# Reshaping a helical minibinder against a DUF2285 protein

The starting design is a 78-residue minibinder that rests mainly its first and third helices against a DUF2285 domain-containing protein from Acetobacteraceae.

Target sequence: MAPGRSEPFRDAEQAWFWTMSALAARREGARFTANQGKVGRPCEPDDVVKCLDQLYRRRRIDLVHARILRIWGERQMAPNPAHARERCDARLWREALGRLEWLLRAKGVVVS

Starting binder sequence: NRYLRELRALAKIFERRDRANRRAARARAEGDEEEAEELEEEIEELDEEIARKLKKLGFRNMWEFFDEFSRAERAAAQ

On binder helix 1, Phe14, Arg17 and Asp18 gather around the target's Tyr56 and Leu63. From helix 2, Glu40 forms a salt bridge with target Arg59. On helix 3, Met62 lies against target Asp53 and Tyr56, Trp63 fills a largely hydrophobic patch around target Trp16, Val49 and Leu52, and Asp67 pairs with target Arg27.

All structures and effects described here are computational predictions, not measurements. Each mutant is compared with the parent sequence, meaning the best design up to that point.

## 1. Asp18Ile and Ile43Thr

Problem: What do Asp18Ile in helix 1 and Ile43Thr in helix 2 do together?

Solution: Predicted binding is essentially unchanged, so neither is kept. Ile18 trades aspartate's hydrogen bond to the target's Leu63 backbone for broader packing on Leu63, Val64 and Arg67, while Thr43 lets go of target Arg59. The binder shifts, gaining salt bridges but losing contacts with target Tyr56, changes that may cancel out.

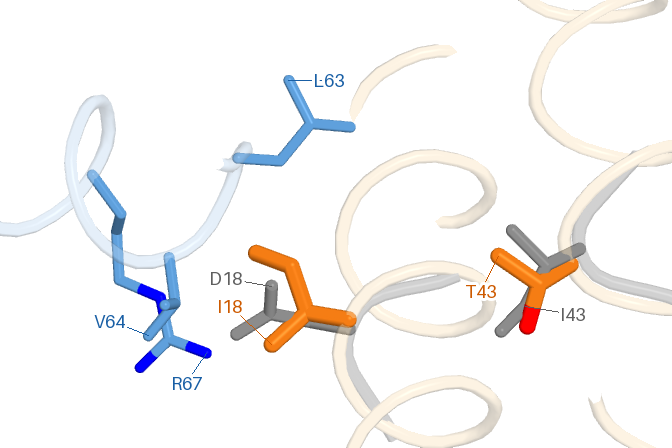
Asp18Ile and Ile43Thr near target Leu63, Val64 and Arg67, with the old binder overlaid on the new pose, old side chains gray, new ones orange and target residues blue. Throughout, dashed lines are the polar contacts of just the one model drawn; some don't hold up in repeat predictions, and the text doesn't count them.

## 2. Asp18Gly

Problem: How does Asp18Gly fare in helix 1?

Solution: The modelled interaction gets much weaker. Glycine removes a negative charge near target Asp62, but also the hydrogen bond and packing at target Leu63, and binder Glu40 loses its salt bridge. Lost contact and glycine's tendency to loosen helices probably both contribute.

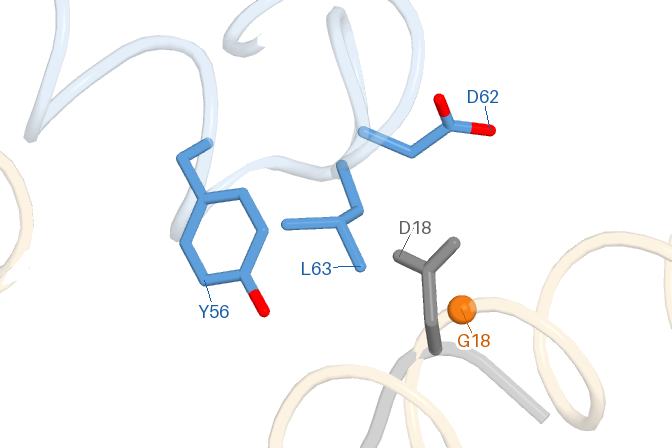
Asp18Gly beside target Tyr56, Asp62 and Leu63.

## 3. Ile43Tyr and Met62His

Problem: What follows from Ile43Tyr in helix 2 with Met62His in helix 3?

Solution: The pair is predicted to be strongly deleterious. In the parent sequence, Ile43 touches target Arg59, and Met62 lies on target Asp53 and Tyr56. The mutant cannot be placed reliably. The rigid rings may fit poorly, but neither can be singled out.

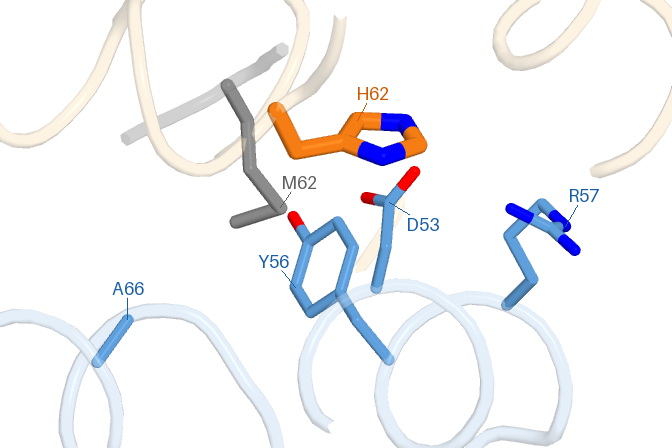
Met62His with target Asp53, Tyr56, Arg57 and Ala66.

## 4. Arg60Asp

Problem: Does reversing a loop charge with Arg60Asp matter?

Solution: The replacement is predicted to be neutral and is not kept. Binder Arg60 sits near the similarly charged target Arg26, whereas aspartate makes no lasting contact. Removing that apparent repulsion seems to bring no net gain.

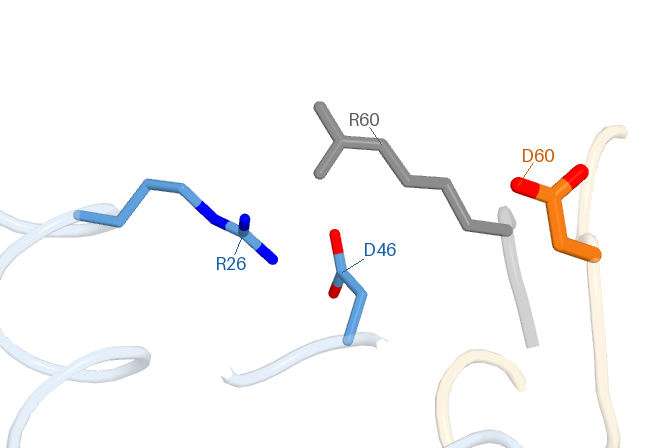
Arg60Asp near target Arg26 and Asp46.

## 5. Glu15Arg and Arg17Tyr

Problem: What happens when helix 1 carries Glu15Arg and Arg17Tyr?

Solution: Predicted binding is sharply reduced. Tyr17 still leans on target Tyr56 but lacks arginine's hydrogen bonds to the target backbone at Tyr56 and Arg57. Binder position 15 only grazes target Leu63 either way. The lost bonds are a possible cause, though the two replacements are not separated.

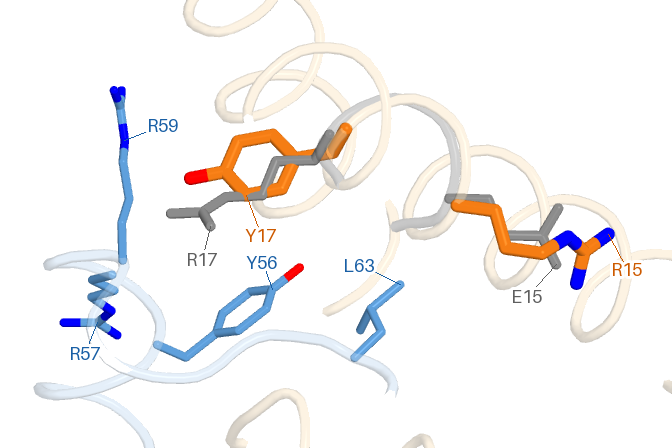
Arg17Tyr and Glu15Arg with target Tyr56, Arg57, Arg59 and Leu63.

## 6. Arg60Gln

Problem: What does the uncharged loop replacement Arg60Gln do?

Solution: Predicted binding stays about the same, and the parent sequence stands. Glutamine removes the positive charge near target Arg26 and finds no steady partner. Contacts appear elsewhere, including a hydrogen bond from the binder's Met62 backbone to target Asp53, without evident benefit.

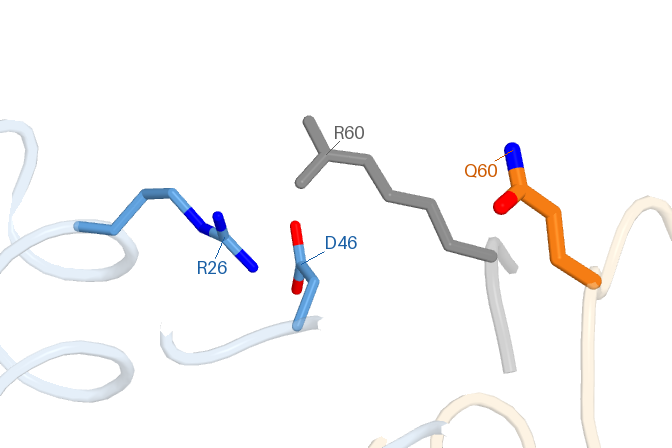
Arg60Gln near target Arg26 and Asp46.

## 7. Glu15Asn

Problem: How does the design respond to Glu15Asn in helix 1?

Solution: The modelled interaction holds level, so Glu15 stays. Both side chains merely brush target Leu63, suggesting that this position lies at the margin of the interface.

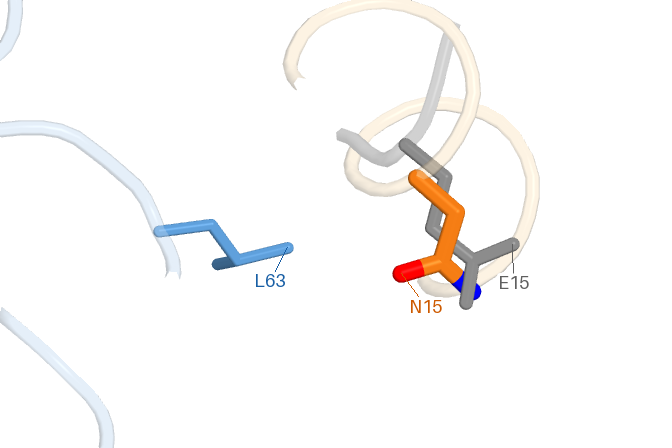
Glu15Asn beside target Leu63.

## 8. Asp18Tyr and Arg71Trp

Problem: What comes of two new aromatics, Asp18Tyr in helix 1 and Arg71Trp in helix 3?

Solution: Predicted binding is reduced. Tyr18 spreads across target Asp62, Leu63 and Val64 but gives up the hydrogen bond to the target backbone, and binder Phe14 loses touch with target Leu63. Trp71 stays against target Arg27 without arginine's repulsion. Disruption around Leu63 may outweigh the relief of like charges.

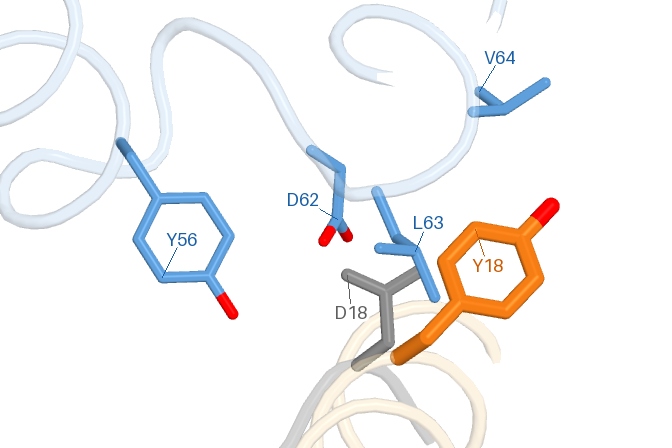
Asp18Tyr with target Tyr56, Asp62, Leu63 and Val64.

## 9. Phe14Lys and Arg71Phe

Problem: How do Phe14Lys in helix 1 and Arg71Phe in helix 3 combine?

Solution: They are predicted to be highly deleterious. The parent's Phe14 covers target Tyr56 and Leu63, and its Arg71 meets target Arg27, but the mutant has no dependable placement. A charge on the hydrophobic patch is a plausible cause, although Phe71 may contribute.

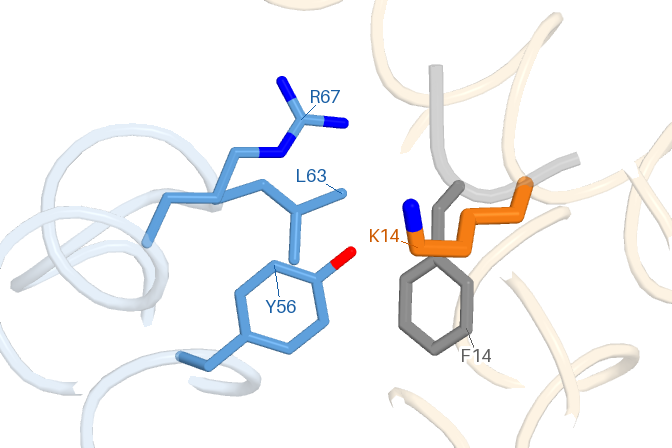
Phe14Lys with target Tyr56, Leu63 and Arg67.

## 10. Asn21Leu and Arg60Asn

Problem: What is the effect of Asn21Leu in helix 1 plus Arg60Asn in the loop?

Solution: The modelled interaction becomes far weaker. Leu21 touches target Arg59 just as asparagine does, Asn60 has no stable partner, and binder Arg17 loses its bond to the target's Arg57 backbone. Other replacements at 60 are neutral, so suspicion falls on leucine beside a charged target residue, though the contacts hardly explain so large a drop.

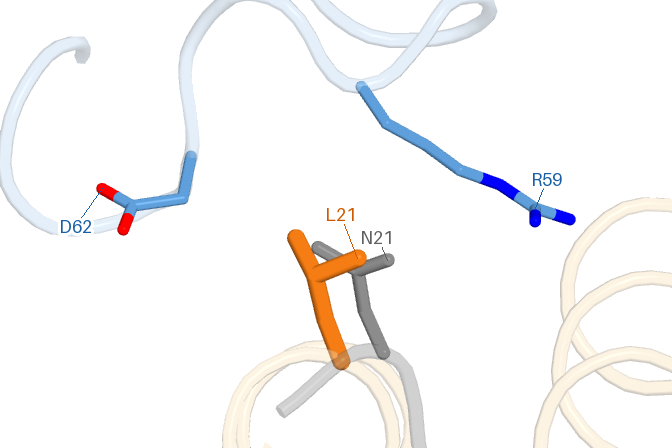
Asn21Leu near target Arg59 and Asp62.

## 11. Phe14Tyr

Problem: What does adding a hydroxyl through Phe14Tyr do in helix 1?

Solution: Predicted binding is improved, and Tyr14 enters the parent sequence. The ring still covers target Tyr56 and Leu63, while the binder's Met62 backbone gains a hydrogen bond to target Asp53. The hydroxyl shows no bond of its own to the target, so the benefit may come from subtly better seating.

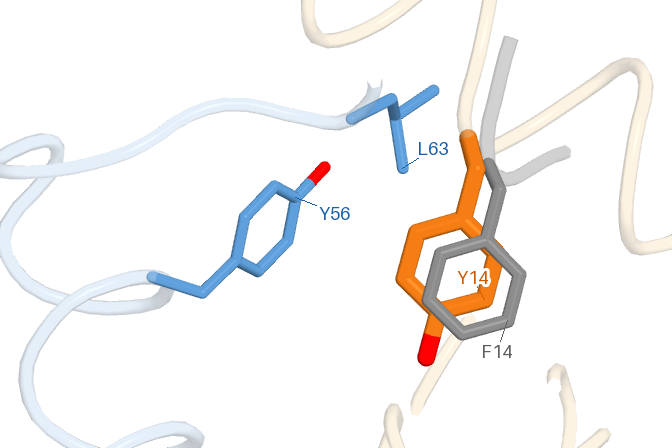
Phe14Tyr against target Tyr56 and Leu63.

## 12. Met62Gln

Problem: How does Met62Gln play out in helix 3?

Solution: It is predicted to be deleterious. Methionine nestles against target Tyr56 and Ala66 and bonds through its backbone to target Asp53, whereas glutamine only skims these residues. The two are similar in length, which suggests that methionine's nonpolar character matters here.

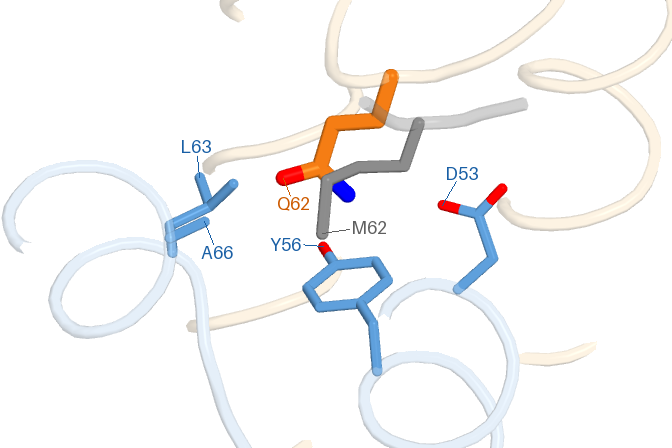
Met62Gln with target Asp53, Tyr56, Leu63 and Ala66.

## 13. Arg17Glu

Problem: What does the charge reversal Arg17Glu do in helix 1?

Solution: The modelled interaction gets stronger, and Glu17 is carried forward. Arginine rests on target Tyr56 and bonds to the target's Arg57 backbone, but lies near the positive target Arg59. Glutamate instead hydrogen-bonds to Tyr56 and avoids that repulsion, an exchange that appears favorable in this parent sequence.

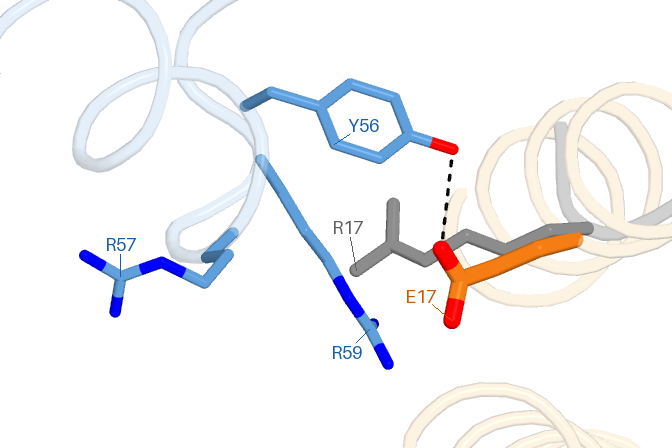
Arg17Glu with target Tyr56, Arg57 and Arg59.

## 14. Asn61Arg and Trp63Tyr

Problem: What happens with Asn61Arg in the loop and Trp63Tyr in helix 3?

Solution: The pair is predicted to be beneficial, and both join the parent sequence. Arg61 extends asparagine's contact with target Asp53 to Val49 and Lys50, despite the lysine's like charge. The smaller Tyr63 keeps target Trp16, Val49, Leu52 and Arg70 but releases Met20 and Ala66. Binder Asp67 and Ser70 gain contacts with target Arg70, so helix 3 may settle better. This mutant alone cannot divide the credit.

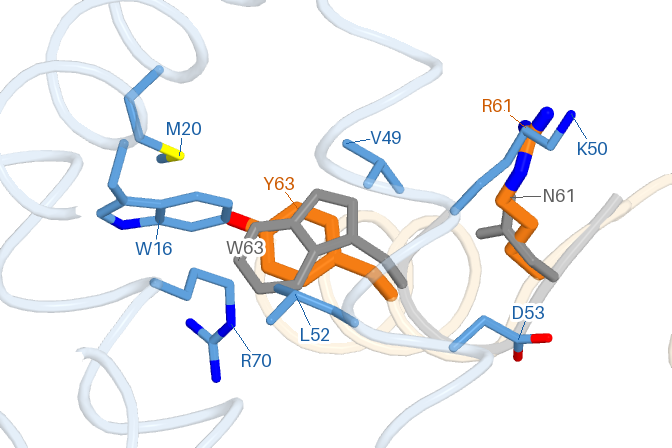
Trp63Tyr and Asn61Arg among target Trp16, Met20, Val49, Lys50, Leu52, Asp53 and Arg70.

## 15. Glu44Lys

Problem: Does Glu44Lys in helix 2 make a difference?

Solution: Predicted binding is effectively unchanged, and Glu44 remains. Neither side chain holds any contact with the target, which probably explains the tolerance.

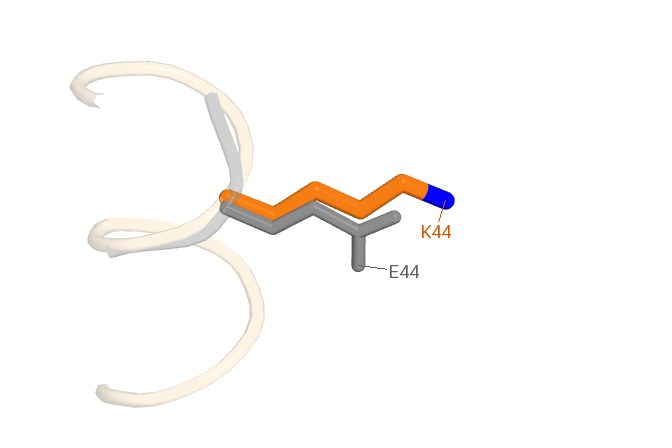
Glu44Lys, with no target residue close enough to be drawn.

## 16. Tyr14Met and Glu44Lys

Problem: What if Tyr14Met in helix 1 accompanies Glu44Lys?

Solution: Predicted binding falls steeply. Met14 keeps target Leu63 but loses target Tyr56. Binder Phe66 also leaves Leu63, and the salt bridges rearrange. Since Lys44 stays clear of the target and is neutral alone, losing the aromatic ring is the likely cause.

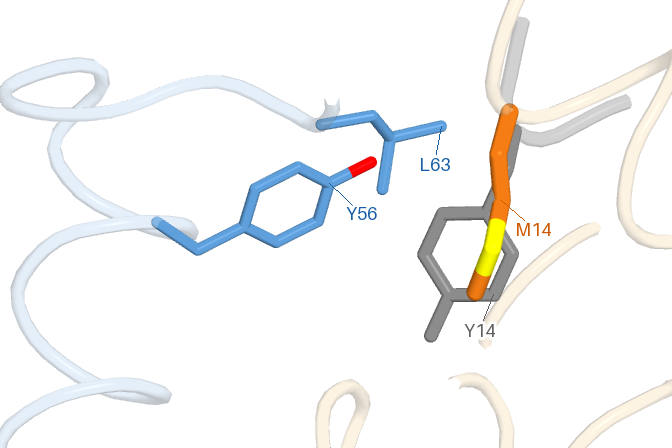
Tyr14Met beside target Tyr56 and Leu63.

## 17. Glu40Asp and Arg61Asn

Problem: How does Glu40Asp in helix 2 fare with the loop reversion Arg61Asn?

Solution: The combination is predicted to be neutral and is not adopted. The shorter Asp40 still pairs with target Arg59. Asn61 retreats to target Asp53 alone, while binder Arg60 gains a salt bridge to target Asp46. This hints that Tyr63 matters more than Arg61 in mutant 14, though compensation is possible.

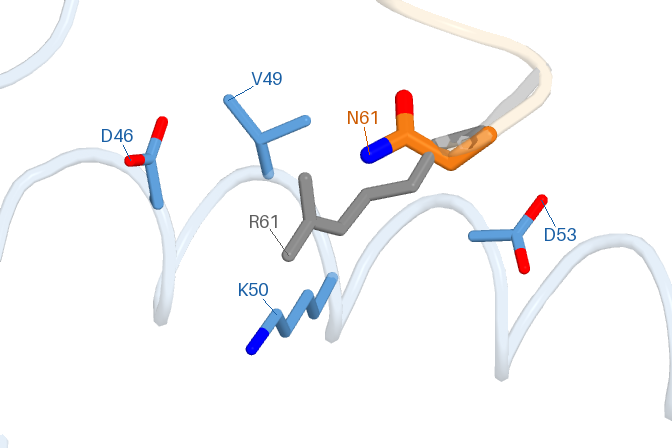
Arg61Asn with target Asp46, Val49, Lys50 and Asp53.

## 18. Glu17Arg

Problem: What does the helix 1 reversion Glu17Arg do now?

Solution: The modelled interaction is about as strong as before, so Glu17 stays. Arginine recovers its packing on target Tyr56 and bonds to the target backbone at Tyr56 and Arg57, again close to target Arg59. Glutamate's earlier advantage seems to depend on the surrounding sequence, for reasons the contacts leave unclear.

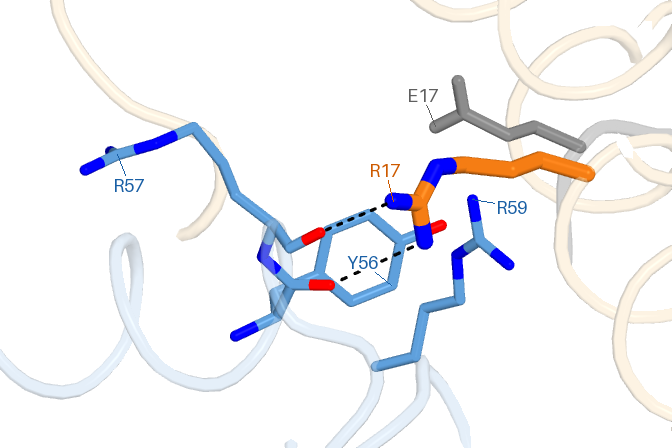
Glu17Arg with target Tyr56, Arg57 and Arg59.

## What this target wants from a binder

The best design is mutant 14, which carries Phe14Tyr, Arg17Glu, Asn61Arg and Trp63Tyr. Its predicted binding is greatly improved over the start, and its interface is modelled with confidence.

Final binder sequence: NRYLRELRALAKIYEREDRANRRAARARAEGDEEEAEELEEEIEELDEEIARKLKKLGFRRMYEFFDEFSRAERAAAQ

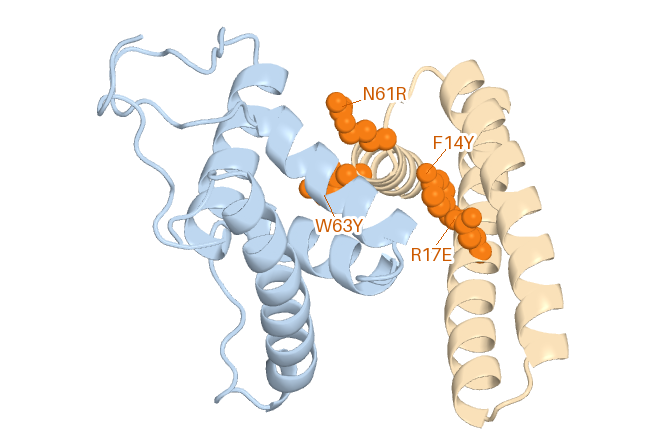
The final complex, with the target pale blue, the binder pale orange and side chains that differ from the start as orange spheres.

The predictions favor two packing regions. At target Tyr56 and Leu63, they prefer an aromatic ring at binder position 14, with tyrosine the best tried, and nonpolar methionine at 62. Binder position 18 appears to need a side chain that reaches target Leu63. At target Trp16, Val49 and Leu52, the favored design places tyrosine at binder position 63.

Polar contacts surround these regions: binder Asn21 and an acid at 40 meet target Arg59, binder Asp67 pairs with target Arg27, and binder Ser70 bonds to target Arg70. In the final design, binder position 17 accepts glutamate or arginine, both of which hydrogen-bond to the target, and 61 appears to accept arginine or asparagine. Binder positions 15, 44 and 60 tolerate the single replacements tried.

The predictions argue against glycine at binder position 18, glutamine at 62 and, most likely, losing the ring at 14. Tyrosine at 17, 18 or 43, leucine at 21, histidine at 62 and aromatics at 71 also deserve caution, though each is seen only alongside another replacement.